# A nanobody interface on leucine–tRNA ligase

This site on leucine–tRNA ligase poses a mixed chemical problem. Its strands expose leucine and phenylalanine side chains, while an adjoining loop presents arginine, threonine and polar backbone groups. A binder has to cover the nonpolar surface and still supply partners for the polar groups it takes away from water.

Target sequence: QASERVILHCAEYEDAVATLSIMLAPMAPHIASEIWKGLSHIPNKLCTHHRWDLDVLQQPWPTVDPEYLQQPDIVDMTVLINNKFCGKVGVPQQVARDAEVIRELVLQSKLGSEYLQGRTITKFFLSPRTALVNFLVQE

Starting nanobody (VHH): QVQLVESGGGLVQAGGSLRLSCAASGSDTSNYVMGWYRQAPGKQRELVAAIHNEIPLKYADSVKGRFTLSRDNAKNTVYLQMNSLKPEDTAVYYCNVEGEDDYWGQGTQVTVSS

Folding the sequences together gives this model.
Amino acid sequence: QASERVILHCAEYEDAVATLSIMLAPMAPHIASEIWKGLSHIPNKLCTHHRWDLDVLQQPWPTVDPEYLQQPDIVDMTVLINNKFCGKVGVPQQVARDAEVIRELVLQSKLGSEYLQGRTITKFFLSPRTALVNFLVQE
Amino acid sequence: QVQLVESGGGLVQAGGSLRLSCAASGSDTSNYVMGWYRQAPGKQRELVAAIHNEIPLKYADSVKGRFTLSRDNAKNTVYLQMNSLKPEDTAVYYCNVEGEDDYWGQGTQVTVSS
């Protein structure tokens, strides 16, 4: 049951639950219909692009906001030290296959400053398709 | 100079199991990511599973829960246990050692009949 809290009147929350109901409907239509029915009866609708007077199965399939299609090309590189997971570092995709650039970016990152500074790196291995770099350091 | 030899492919009925092996020779691959890729006719080669040392790193969504990748470092060999096989798994499976220069095996055919 909706509480009197303000969060239930947020347009982003209303749209998220409505969108989830639409996407759920092909696989669980009775649950989706009950969620939609509950949502459609809440007064003062904030989202006007949904047909609240129609059933959940009569809604158009959701589309992605074009703003979110313009994502930066960042690869989350997994960093191992002596074959053990240490953390992740975001790197530009255009350099993700360049071992020397990747080595330098990781060394200059917060992770590199914390775990690699002052240590002798004997070898490193880049696996660009799995987005992984493994630093072998003297212990 | 790493050489990779795949084995264990064949014909199997849907729902069956196969175990692929990839033996690496020429140098120790324990610090490298190794994996299995597959290529169905008319499709691009895709990652199936990858492992570093003895810890699996990644499985393709289409094989999660059905395939298990493991590695025997003493034998320098990776294994792909494929259970609950589907006709969609039909492909040539390639073993890979990933680095700046990739090493690939020649591939082993897996055919899953309905």

All structures and binding outcomes described here come from computation, and none has been measured. Residues are numbered sequentially along each chain, without an antibody numbering scheme. Each step makes one substitution in the parent, meaning the best design up to that point.

## CDR2 against the target strands

The first step is H52M in CDR2, where the histidine rests against target L80 and N83 and hydrogen-bonds to N83 and N134. The variant is a poorer predicted binder, so the starting design remains the parent. No reliable binding geometry emerges with methionine, plausibly because a flexible thioether reproduces neither the shape nor the polar nitrogens of the ring.

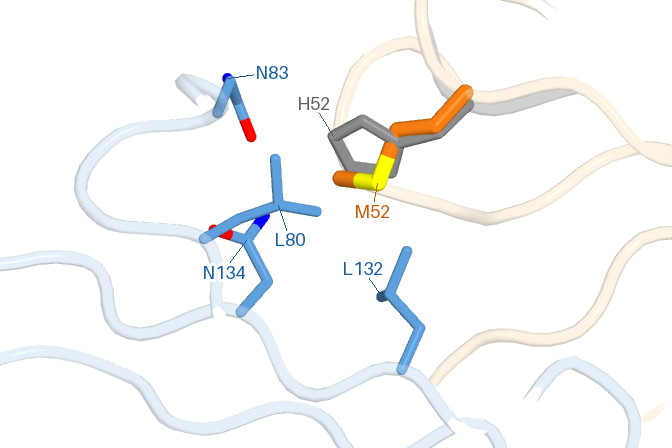
H52M beside target L80, N83, L132 and N134, with the old side chain in gray, the new one in orange and target residues in blue. The close-ups each come from a single predicted structure, whose polar contacts are dashed; the text goes by what most predictions agree on, which may be fewer bonds.

## CDR3 and the target loops

E100P replaces a CDR3 glutamate that lies against target A99. Predicted affinity is much higher, and the variant becomes the parent. The backbone of P100 hydrogen-bonds to target R97. In CDR1, binder D28 gains a salt bridge with target K123 and contact with F125, while binder Y32 reaches target L126. Some interactions lapse: the hydrogen bond from binder H52 to target N83, and the contacts of binder L57 and E98 with target L132 and P128, respectively. Proline restricts backbone rotation, so it may hold CDR3 in a shape that seats the whole nanobody more favorably.

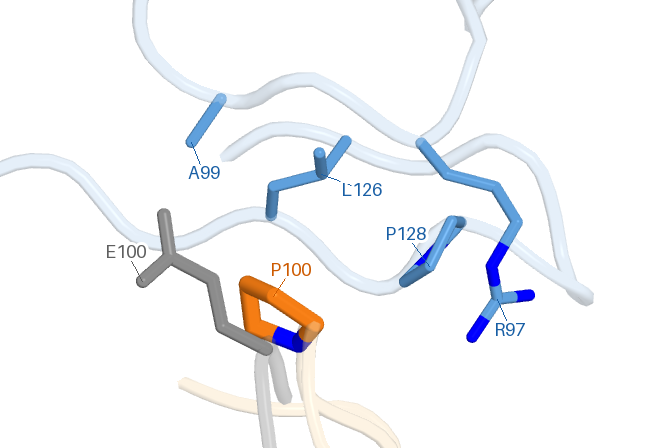
E100P with target R97, A99, L126 and P128.

D101N removes the charge from the next CDR3 residue, an aspartate with no persistent target contact. This design scores far below the parent and is set aside. The asparagine also makes no lasting contact, although binder Y37 gains packing against target R129. The contacts do not explain the drop; an effect on loop shape or on the charge near the target's arginines is possible.

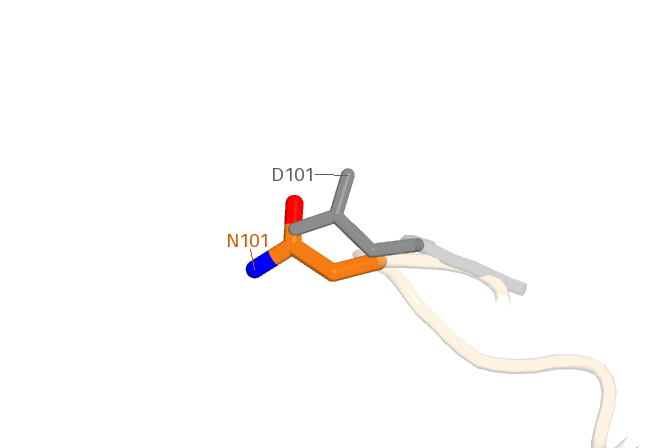
D101N, with no target residue near enough to be drawn.

E98T shortens a CDR3 glutamate that lies along target S127, R129 and T130. Its backbone hydrogen-bonds to S127, and its side chain bonds to the backbone of R129 and T130 and to the T130 hydroxyl. The result is a much poorer predicted binder, and E98 stays. The variant cannot be placed on the target with confidence. Threonine probably lacks both the reach and the charged oxygens needed to engage this loop.

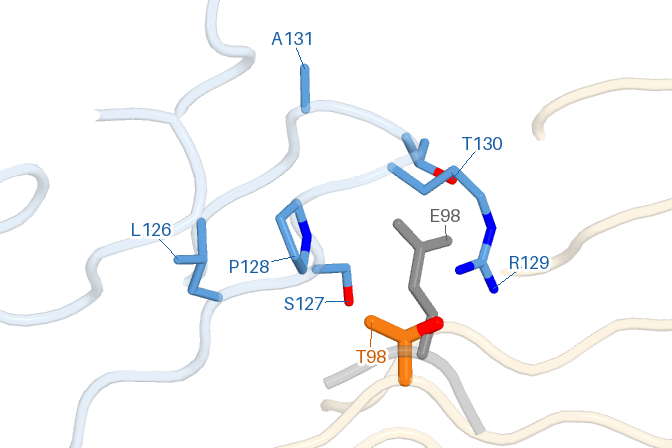
E98T laid onto the parent's pose, with target residues L126 through A131.

## CDR1 at the exposed phenylalanine

N31I puts a branched hydrocarbon in place of a CDR1 asparagine that touches target F125. Predicted affinity is lower, and the parent is unchanged. I31 contacts target K123, F125, N134 and L136, with a backbone hydrogen bond to N134. Binder Y37 also gains packing with target R129, and binder L57 with target T130 and L132. However, binder D28 loses its salt bridge to target K123 and its contact with F125, and binder Y32 leaves target L126. The bulkier residue seems to shift CDR1, displacing interactions worth more than those it adds.

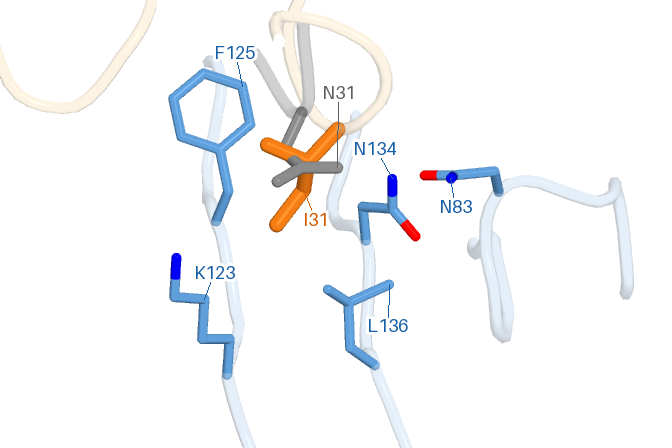
N31I among target N83, K123, F125, N134 and L136.

## The CDR3 and CDR2 contact surfaces

E98W exchanges the glutamate that hydrogen-bonds to the target's S127–T130 segment for a large aromatic residue. It scores far below the parent and is dropped. The modelled complex has no dependable arrangement. Since small threonine and bulky tryptophan both fare badly, loss of the carboxylate is the likeliest shared cause.

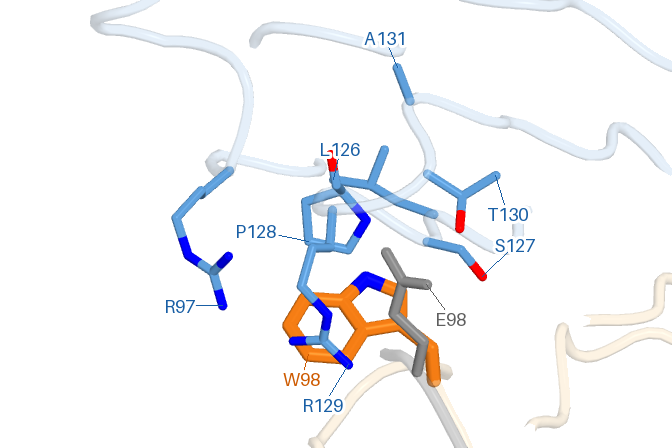
E98W superimposed on the parent's pose, with target R97 and L126 through A131.

H52P alters the CDR2 histidine, which in the current parent sits against target L80, N83 and L132. Predicted affinity is far lower, so histidine is retained. How this variant would dock is unresolved. Proline probably cannot span the same surface, and its backbone restriction may distort the start of CDR2.

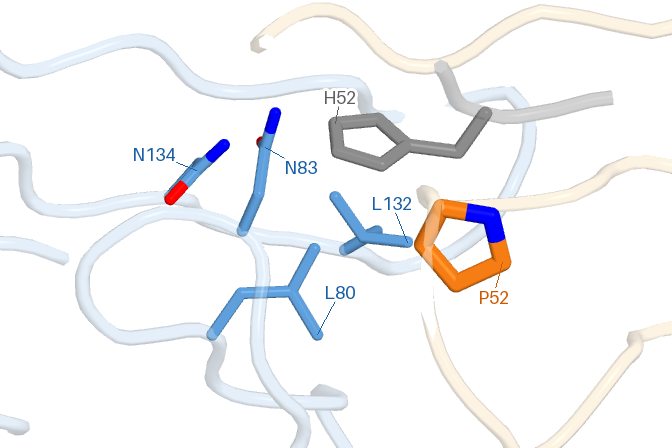
H52P with target L80, N83, L132 and N134.

H52F places a different flat ring where histidine meets the same target residues. This variant is a much poorer predicted binder and is not kept. It has no well-defined bound position, which suggests that aromatic character is insufficient. Together, the methionine, proline and phenylalanine variants point to a preference for histidine's compact, polar ring.

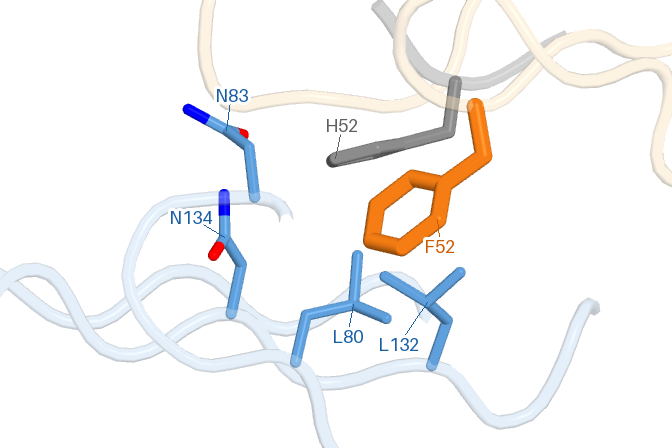
H52F overlaid on the parent's pose, near target L80, N83, L132 and N134.

## CDR1 and CDR3 along target F125 to P128

Y32F removes the hydroxyl from a CDR1 tyrosine that contacts target F125 and L126. The design scores far below the parent, which keeps Y32. No trustworthy pose is obtained. The tyrosine makes no evident hydrogen bond to the target, so its contacts leave this large effect unexplained.

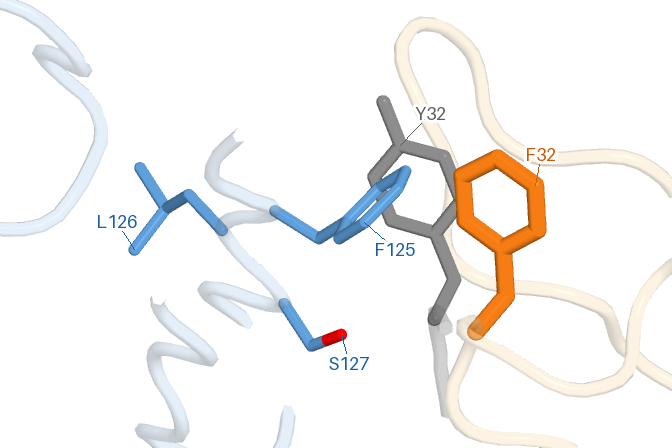
Y32F next to target F125, L126 and S127.

G99E adds an acidic side chain to a CDR3 glycine that only grazes target R97, L126 and P128. Predicted affinity is much lower, and the substitution is discarded. The variant's placement is uncertain. Glutamate may be too large for the space, or may disturb the backbone that positions binder E98.

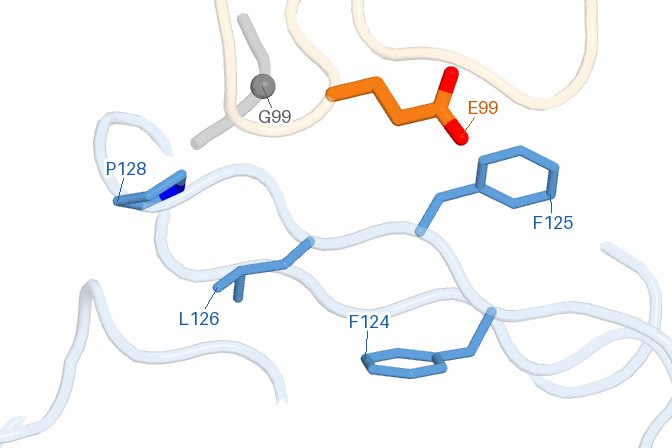
G99E with target F124, F125, L126 and P128.

N31G removes the CDR1 side chain that rests on target F125. The variant is a better predicted binder and becomes the parent, retaining E100P. G31 makes only marginal contact with target F125 and N134, so added packing does not account for the gain. Given the isoleucine result, less bulk or greater backbone freedom may let the neighboring CDR1 residues sit more comfortably.

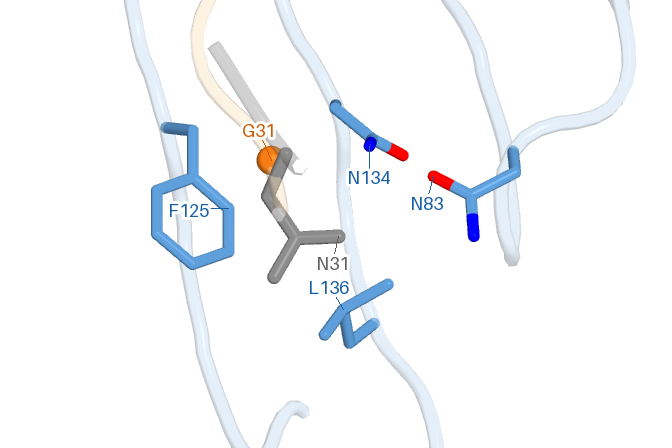
N31G beside target N83, F125, N134 and L136.

G99S introduces a small polar side chain at the CDR3 glycine, which now lightly brushes target L126 and P128. It scores above the parent and is carried forward with E100P and N31G. S99 itself only skims target R97, L126 and P128, but binder P100 gains contact with target P128. The benefit may be indirect, with serine steadying the loop without crowding it.

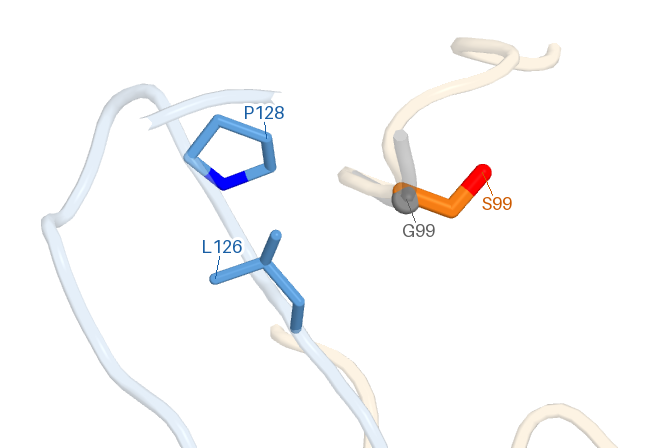
G99S with target L126 and P128.

S99R replaces that serine, at the fringe of target R97, L126 and P128, with a long basic residue. Predicted affinity is far lower, and S99 remains. No convincing complex is modelled. Because glutamate and arginine carry opposite charges and both fare badly, size is the more likely constraint here.

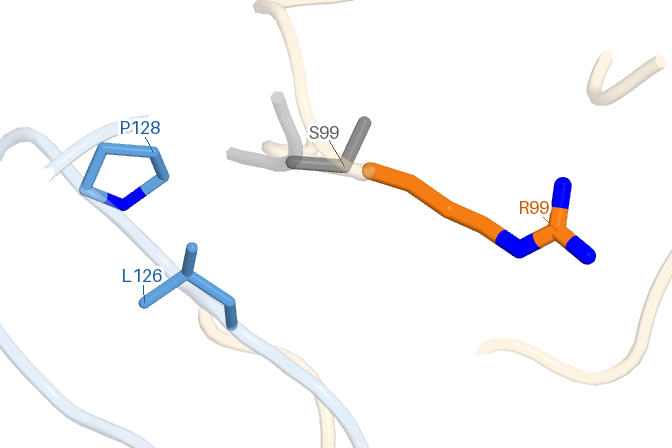
S99R placed on the parent's pose, alongside target L126 and P128.

## Around target R129 and T130

L57I moves the branch point of a CDR2 leucine that has only glancing contact with target T130. The variant scores about level with the parent, which is retained. Isoleucine meets T130 just as lightly, so this peripheral position probably does little to distinguish the isomers.

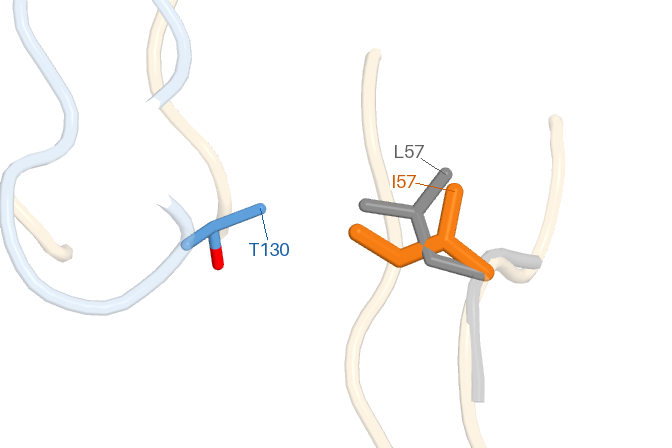
L57I near target T130.

N96Q adds a methylene group to a CDR3 asparagine that hydrogen-bonds to target R129. The longer amide gives a much poorer predicted binder and is not adopted. Q96 keeps only faint contact with R129, while binder E98 loses packing with target T130 and binder P100 with target P128. The extra length appears to misalign the hydrogen bond and unsettle the rest of CDR3.

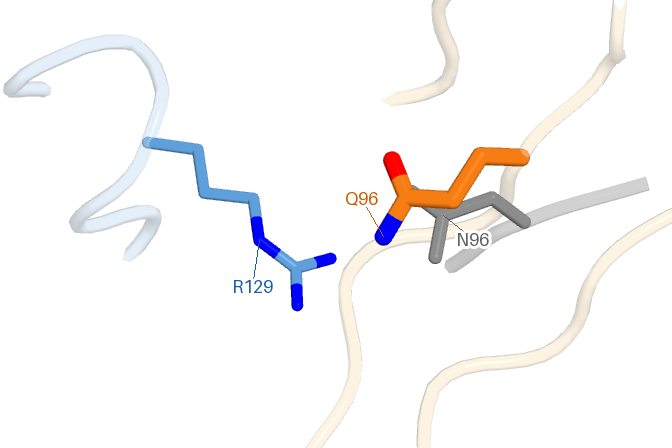
N96Q with target R129.

## The interface as a whole

The best design combines N31G, G99S and E100P. Its predicted affinity is much higher than that of the starting nanobody, and its interface is modelled with confidence.

Final sequence: QVQLVESGGGLVQAGGSLRLSCAASGSDTSGYVMGWYRQAPGKQRELVAAIHNEIPLKYADSVKGRFTLSRDNAKNTVYLQMNSLKPEDTAVYYCNVESPDDYWGQGTQVTVSS

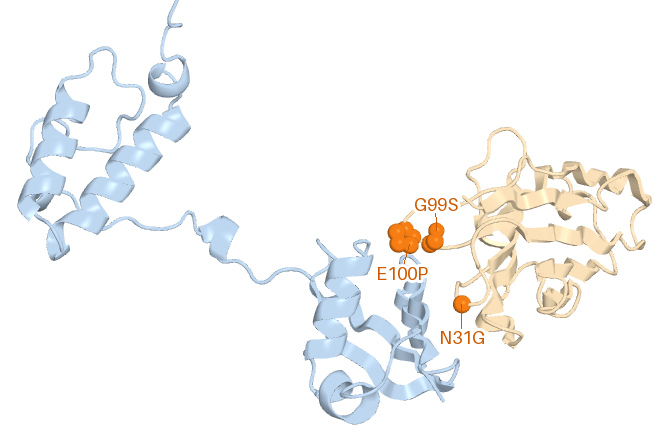
The final complex, with the target in pale blue, the binder in pale orange and the side chains that differ from the start as orange spheres.

The predictions favor a binder that meets the target's S127–T130 segment with precisely placed polar groups. Binder E98 supplies a carboxylate for the loop backbone and the T130 hydroxyl, while the short amide of binder N96 engages target R129. Binder Y37 and D102 also hold that arginine, and binder V33 lies against target S127 and T130, although these three binder positions are not varied here.

On the strands, the predictions favor histidine at binder position 52, against target L80, N83, L132 and N134, and tyrosine at binder position 32, over target F125 and L126. They also appear to reward keeping binder D28 paired with target K123. Around these contacts, the preferred binder residues probably act largely through loop shape: proline at 100, serine at 99, glycine at 31 and aspartate at 101. Position 57 accepts leucine or isoleucine.

The predictions argue against bulk at binder positions 31 and 99, a longer amide at 96, loss of the acid at 98 or 101, and nonpolar replacements at 32 or 52, even when the substitution looks conservative.